# Tuning a nanobody against a Hymenobacter LysR regulator

The target was a LysR family transcriptional regulator from Hymenobacter, possibly just one domain of it. The site was a mostly helical surface with a hydrophobic patch bordered by polar and charged residues.

Target sequence: MHISHLLRTDVSFRINGGLWVETTDAQRLIGVLRLDLLTHIQSLGSITKAAKQMGMSYKKAWELVSSLNALAARPLVMTTAGGRRGGGAEVTAEGQQLIQEFFTLQVRFEEFLRAEAARVL

Starting nanobody: QVQLVESGGGLVQAGGSLRLSCAASGYTLSDYHMGWFRQAPGKEREGVAAMNNDGKVKLYADSVKGRFTISRDKGKNTVYLQMDSLKPEDTATYYCAAGKSILEIGGYAHWGQGTQVTVSS

A model of the two together, with the target as the first chain:
Amino acid sequence: MHISHLLRTDVSFRINGGLWVETTDAQRLIGVLRLDLLTHIQSLGSITKAAKQMGMSYKKAWELVSSLNALAARPLVMTTAGGRRGGGAEVTAEGQQLIQEFFTLQVRFEEFLRAEAARVL
Amino acid sequence: QVQLVESGGGLVQAGGSLRLSCAASGYTLSDYHMGWFRQAPGKEREGVAAMNNDGKVKLYADSVKGRFTISRDKGKNTVYLQMDSLKPEDTATYYCAAGKSILEIGGYAHWGQGTQVTVSS
Repeated sequence: MHISHLLRTDVSFRINGGLWVETTDAQRLIGVLRLDLLTHIQSLGSITKAAKQMGMSYKKAWELVSSLNALAARPLVMTTAGGRRGGGAEVTAEGQQLIQEFFTLQVRFEEFLRAEAARVL
Repeated sequence: QVQLVESGGGLVQAGGSLRLSCAASGYTLSDYHMGWFRQAPGKEREGVAAMNNDGKVKLYADSVKGRFTISRDKGKNTVYLQMDSLKPEDTATYYCAAGKSILEIGGYAHWGQGTQVTVSS
């Protein structure tokens, strides 16, 4: 039997969840926050500007970029020295592909949650 | 309140083109990331294209890459999906949606009612 009879009928419910890729020791991960940072870097050409856009410190943004690059077989973000605002940054073809594949995975995950909600709610 | 309305669907022969529009009201388009999704009868809904809030990051499903183009008109508060070289496999109901993260699909909180695209052979 579904859980719907255990819940108030005058309230709307949905199933929610998070999806990420992580190392087997669960110490490092690739998820929405880190990949959203990459999308801002791709848009703005700068880790400093991307950090500002997301409301995080520059130090934190660098740590997240470094963590992602350390998990990747090839760099996801390349930096260049110099420039008016602390150098430039570019999301590599590998980084863009990871963002694209994660988008596809997220859409499938959300559809799964939606289908399960229709069965149990 | 935020409202999204799709238009531009219809019947077209294989190899033809259509341009879908998603008119937004109740908010400024630059505050949201936008996506196009589609669902054929008996199939899971899938992501087709997504674009970040400033239009510089664009993501496409592999099945439409090179044939479909997402874009926007800032002045008209409208997002477009240009669909070229259409195939019968593109037949589906197409939805636009808005979210606060391009990758957090469950957070796409505003959805249009959909527009039908039918591609005949």

Nothing here was measured: every structure and outcome is a prediction. Numbering runs sequentially along each chain, without an antibody scheme. Swaps are always in the binder, and "the reference" means the best design so far, initially the starting nanobody.

## 1. N52A and V57S

In CDR2, N52 hydrogen-bonded to target S43, while V57 rested against target T39, Q42 and S43. When both swaps were modeled, the complex was strongly destabilized. No reliable pose emerged. Losing a hydrogen bond and a nonpolar contact together may have been too costly.

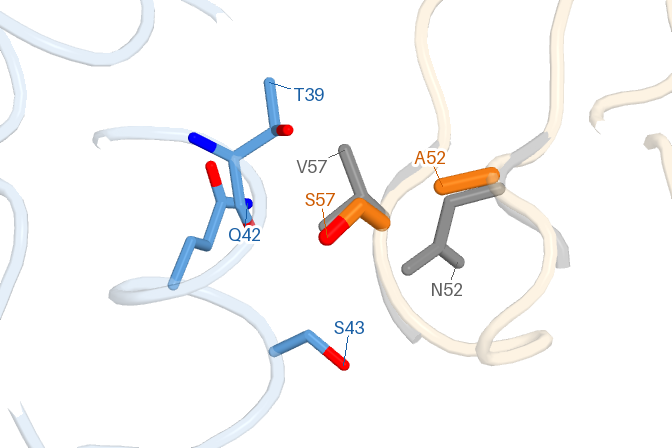
N52A and V57S overlaid on the reference pose near target T39, Q42 and S43, with old side chains gray, new ones orange and target residues blue. The close-ups each come from a single predicted structure, whose polar contacts are dashed; the text follows the consensus of the predictions, so the two can differ.

## 2. L59I and S101V

L59 in CDR2 lay against target I99, Q100 and F103, and S101 in CDR3 hydrogen-bonded to target D36. With these swaps made, the nanobody was predicted to bind far worse. It could not be placed with confidence. Valine lacks serine's hydroxyl and isoleucine branches closer to the backbone than leucine, so either could have been responsible.

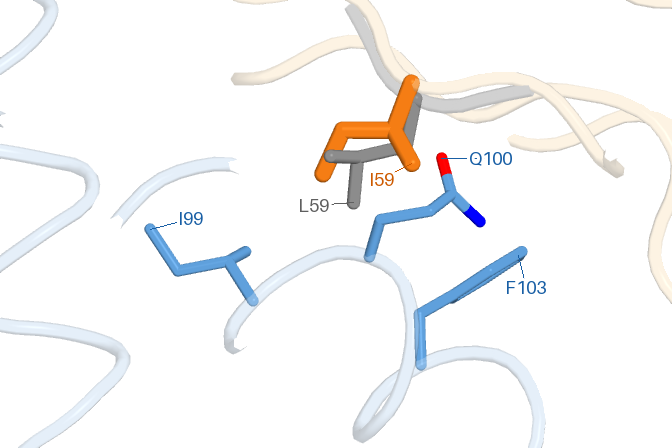
L59I overlaid on the reference pose beside target I99, Q100 and F103.

## 3. L59N and I105L

L59 touched target I99, Q100 and F103, while I105 in CDR3 met target F103, Q106, V107 and E110. With this pair, the binder likely ranked far below the reference. Its pose was uncertain. Putting polar asparagine on a hydrophobic patch was the more drastic change, though this design alone could not separate the two.

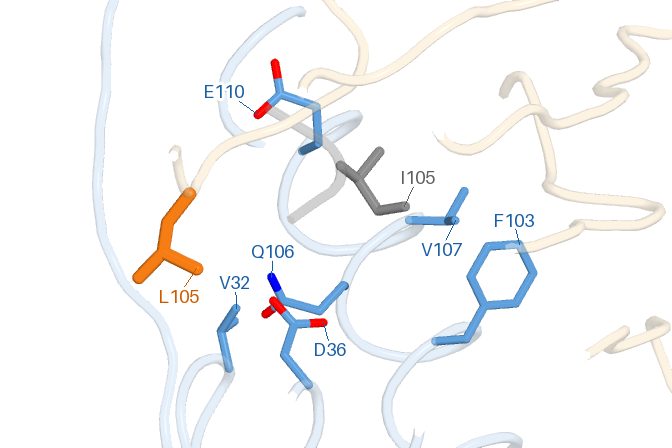
I105L overlaid on the reference pose among target F103, Q106, V107 and E110.

## 4. S101K and I102R

S101 bonded to target D36, and its CDR3 neighbor I102 leaned on target T39. Recognition of the target was expected to deteriorate sharply after these swaps. No convincing complex formed in the model. Positive charges might seem a match for D36, but these long side chains perhaps could not fit where serine had.

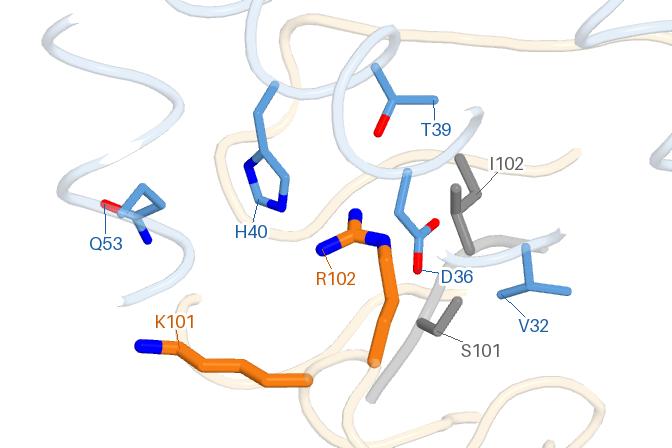
S101K and I102R overlaid on the reference pose near target D36, T39 and H40.

## 5. S101N and I105R

S101 supplied the hydrogen bond to target D36, and I105 covered target F103 and V107. The model estimated that the swaps greatly diminished binding. The new contacts were too uncertain to read, but asparagine could have upset the bond's geometry, and arginine could have brought charge onto nonpolar surface.

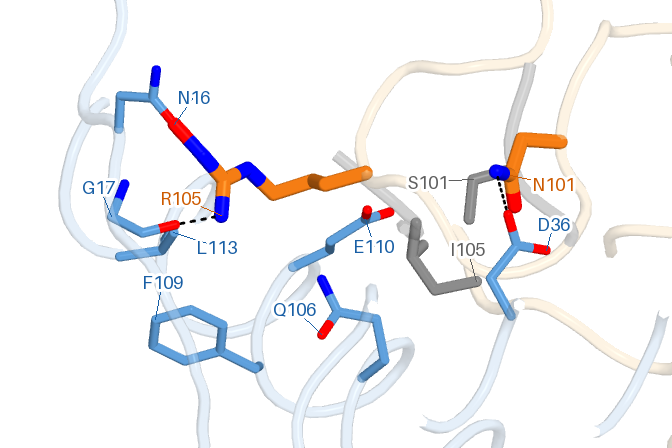
S101N and I105R with target N16, D36, Q106 and E110.

## 6. E104R and I105R

E104 in CDR3 only grazed target V32 and Q106, whereas I105 sat against the helix carrying target F103. Modeling both arginines left the complex much less stable, with no dependable pose. The shift toward positive charge, the lost isoleucine packing or both may have been to blame.

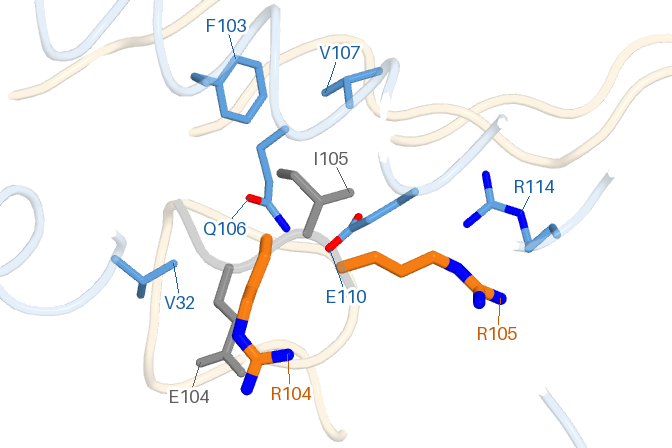
E104R and I105R with target V32, F103, Q106, V107 and E110.

## 7. V57M

V57 contacted target T39, Q42 and S43. With methionine there, the nanobody was predicted to bind worse.

M57 kept T39 and Q42 but not S43. Elsewhere, binder I102 lost target T39, while binder E44 and E104 picked up target E111 and V32, respectively. The longer side chain may have nudged the binder into a poorer fit that the added contacts did not repay.

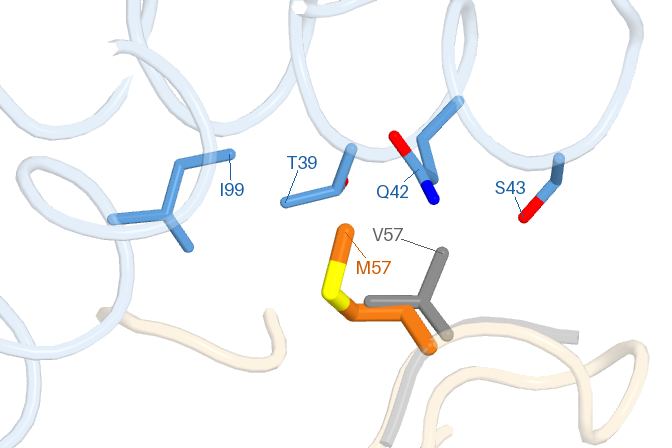
V57M beside target T39, Q42, S43 and I99.

## 8. L59Y and I105W

L59 and I105 both pressed on target F103, from different loops. With two aromatics in their place, the design likely fell far below the reference. No binding mode was clear. Aromatic rings can pair well with phenylalanine, but one or both were plausibly too bulky here.

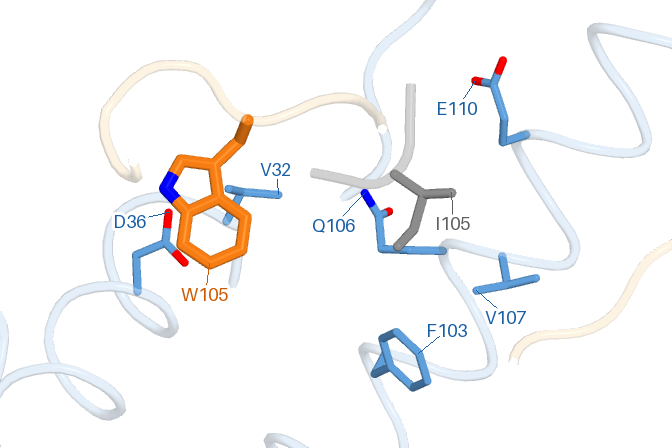
I105W overlaid on the reference pose among target F103, Q106, V107 and E110.

## 9. A50V

A50 in CDR2 offered a small nonpolar contact to target F103. With valine substituted, recognition was predicted to improve, and this design became the reference.

V50 still touched F103, while binder I105 lost target V107. The contacts did not explain the gain, though valine may have filled the space beside the ring more fully.

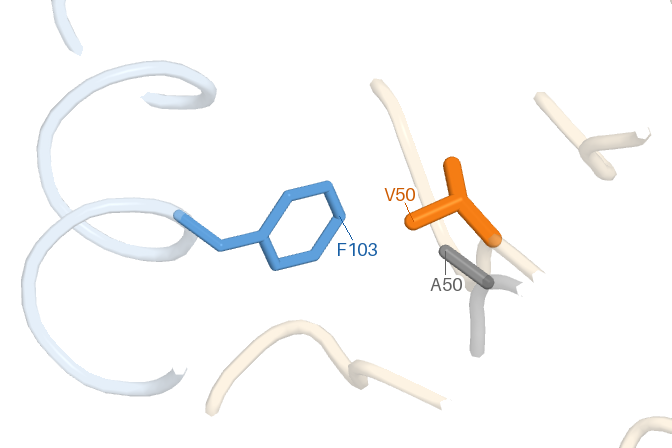
A50V next to target F103.

## 10. I105R

In the new reference, I105 lay against target F103, Q106 and E110. By the model's estimate, this single swap cut binding severely.

R105 hydrogen-bonded to target N16 and stayed against E110, but left F103 and Q106. Binder G106 lost its backbone hydrogen bond to target R14, and framework residues E44 and R45 lost their packing against target A115 and R114. Arginine apparently turned away from the hydrophobic patch, and its new polar bond did not compensate.

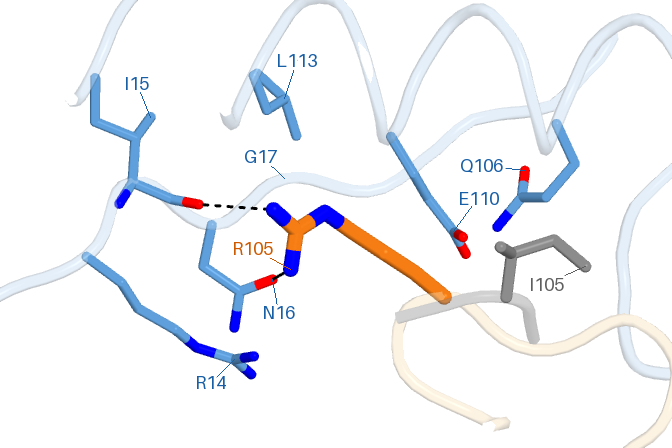
I105R with target R14, N16, Q106 and E110.

## 11. L59H

L59 nestled against target I99, Q100 and F103. When histidine was modeled there, the complex was heavily destabilized and had no trustworthy pose. As a lone swap, this pointed directly at position 59, where a flat, polar ring was probably a poor replacement for leucine's hydrophobic packing.

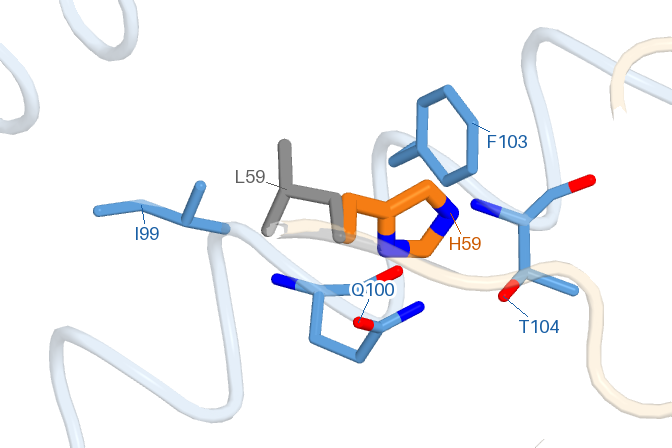
L59H overlaid on the reference pose near target I99, Q100, F103 and T104.

## 12. I102H and G106Y

I102 touched target T39, and the backbone of G106 in CDR3 bonded to target R14. Once both were swapped, the nanobody was expected to bind much more weakly. Its placement was unresolved. Glycine allows backbone shapes that tyrosine resists, so the loop may have been distorted, although histidine could also have contributed.

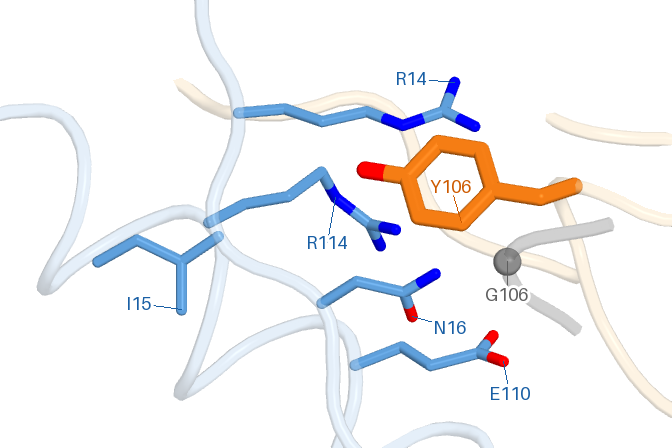
G106Y with target R14, N16, E110 and R114.

## 13. V57D and L103I

V57 met target T39 and Q42. L103 in CDR3 sat among target L35, I99 and F103, with its backbone bonded to target Q106. With these swaps, the binder likely ranked far beneath the reference, and no pose was credible. Burying aspartate or altering the branching at position 103 could each have spoiled the fit.

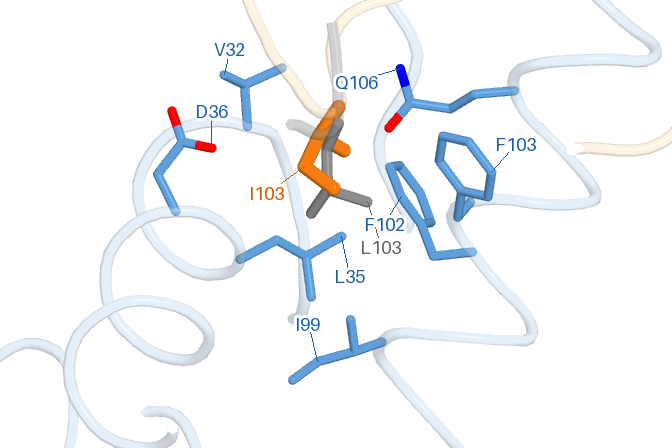
L103I among target L35, I99, F102, F103 and Q106.

## 14. L103T and E104F

L103 occupied the hydrophobic patch at target L35, I99 and F103, while E104 merely brushed target V32 and Q106. Predicted recognition deteriorated steeply with this pair. The model gave no firm contacts. Smaller, polar threonine probably covered the patch poorly, but phenylalanine's effect could not be separated.

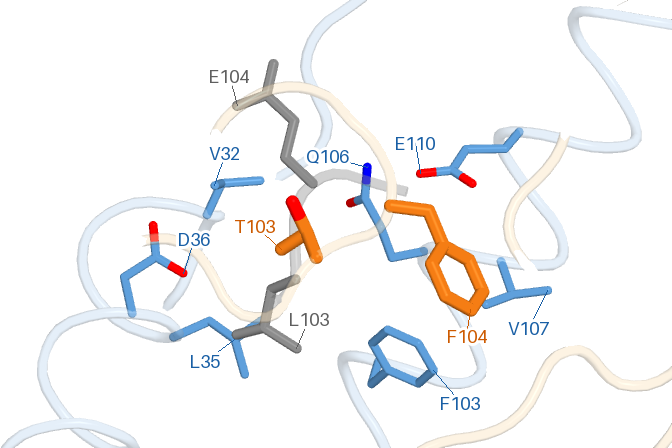
L103T and E104F with target V32, L35, F103 and Q106.

## 15. V50A and I105L

V50 touched target F103, and I105 touched target F103, Q106 and E110. The model estimated that the swaps boosted binding, and this design became the reference.

A50 kept its contact with F103. L105 held isoleucine's partners and regained target V107, while binder L103 gained target F102. Leucine's branch lies farther from the backbone, which may have let CDR3 settle more snugly against the helix.

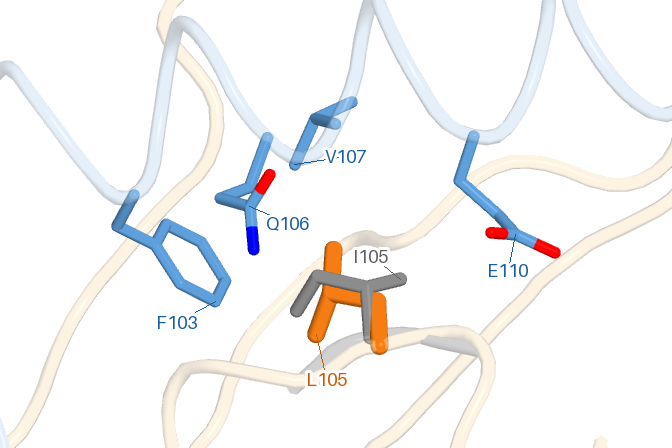
I105L among target F103, Q106, V107 and E110.

## What the target wants from a binder

The best overall was design 15: QVQLVESGGGLVQAGGSLRLSCAASGYTLSDYHMGWFRQAPGKEREGVAAMNNDGKVKLYADSVKGRFTISRDKGKNTVYLQMDSLKPEDTATYYCAAGKSILELGGYAHWGQGTQVTVSS

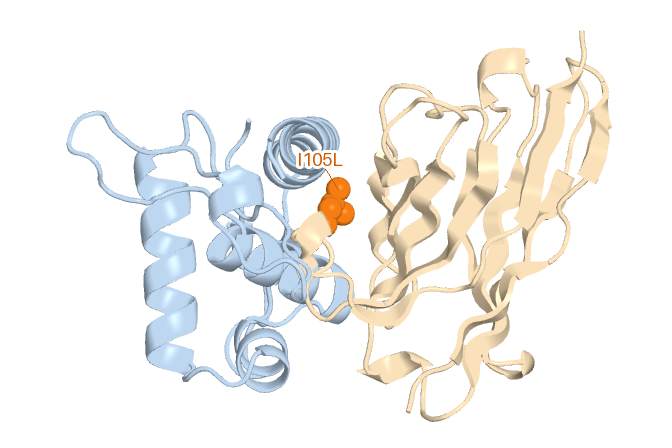
The final complex, with the target pale blue, the binder pale orange and the I105L side chain as orange spheres.

Because V50A undid the earlier swap, I105L alone separated this design from the start and accounted for its far better predicted binding. Design 3 differed from it only by L59N, which identified asparagine as the damaging swap there.

The predictions favored aliphatic side chains gathered around target F103: leucine at binder positions 59, 103 and 105, and a small nonpolar residue at 50. The evidence was clearest at 59 and 105, since 103 was changed only in pairs. Valine beat alanine at 50 alongside I105 but was never tried with L105.

Around that core, the favored designs kept compact V57, I102 against target T39, and hydrogen bonds from binder N52 and D54 to target S43, S101 to target D36, and the G106 backbone to target R14. Of these positions, only 57 was tested alone.

The predictions argued against polar residues at 59, arginine at 105 and methionine at 57. More tentatively, from paired swaps, they also disfavored adding aromatic bulk or positive charge along CDR3.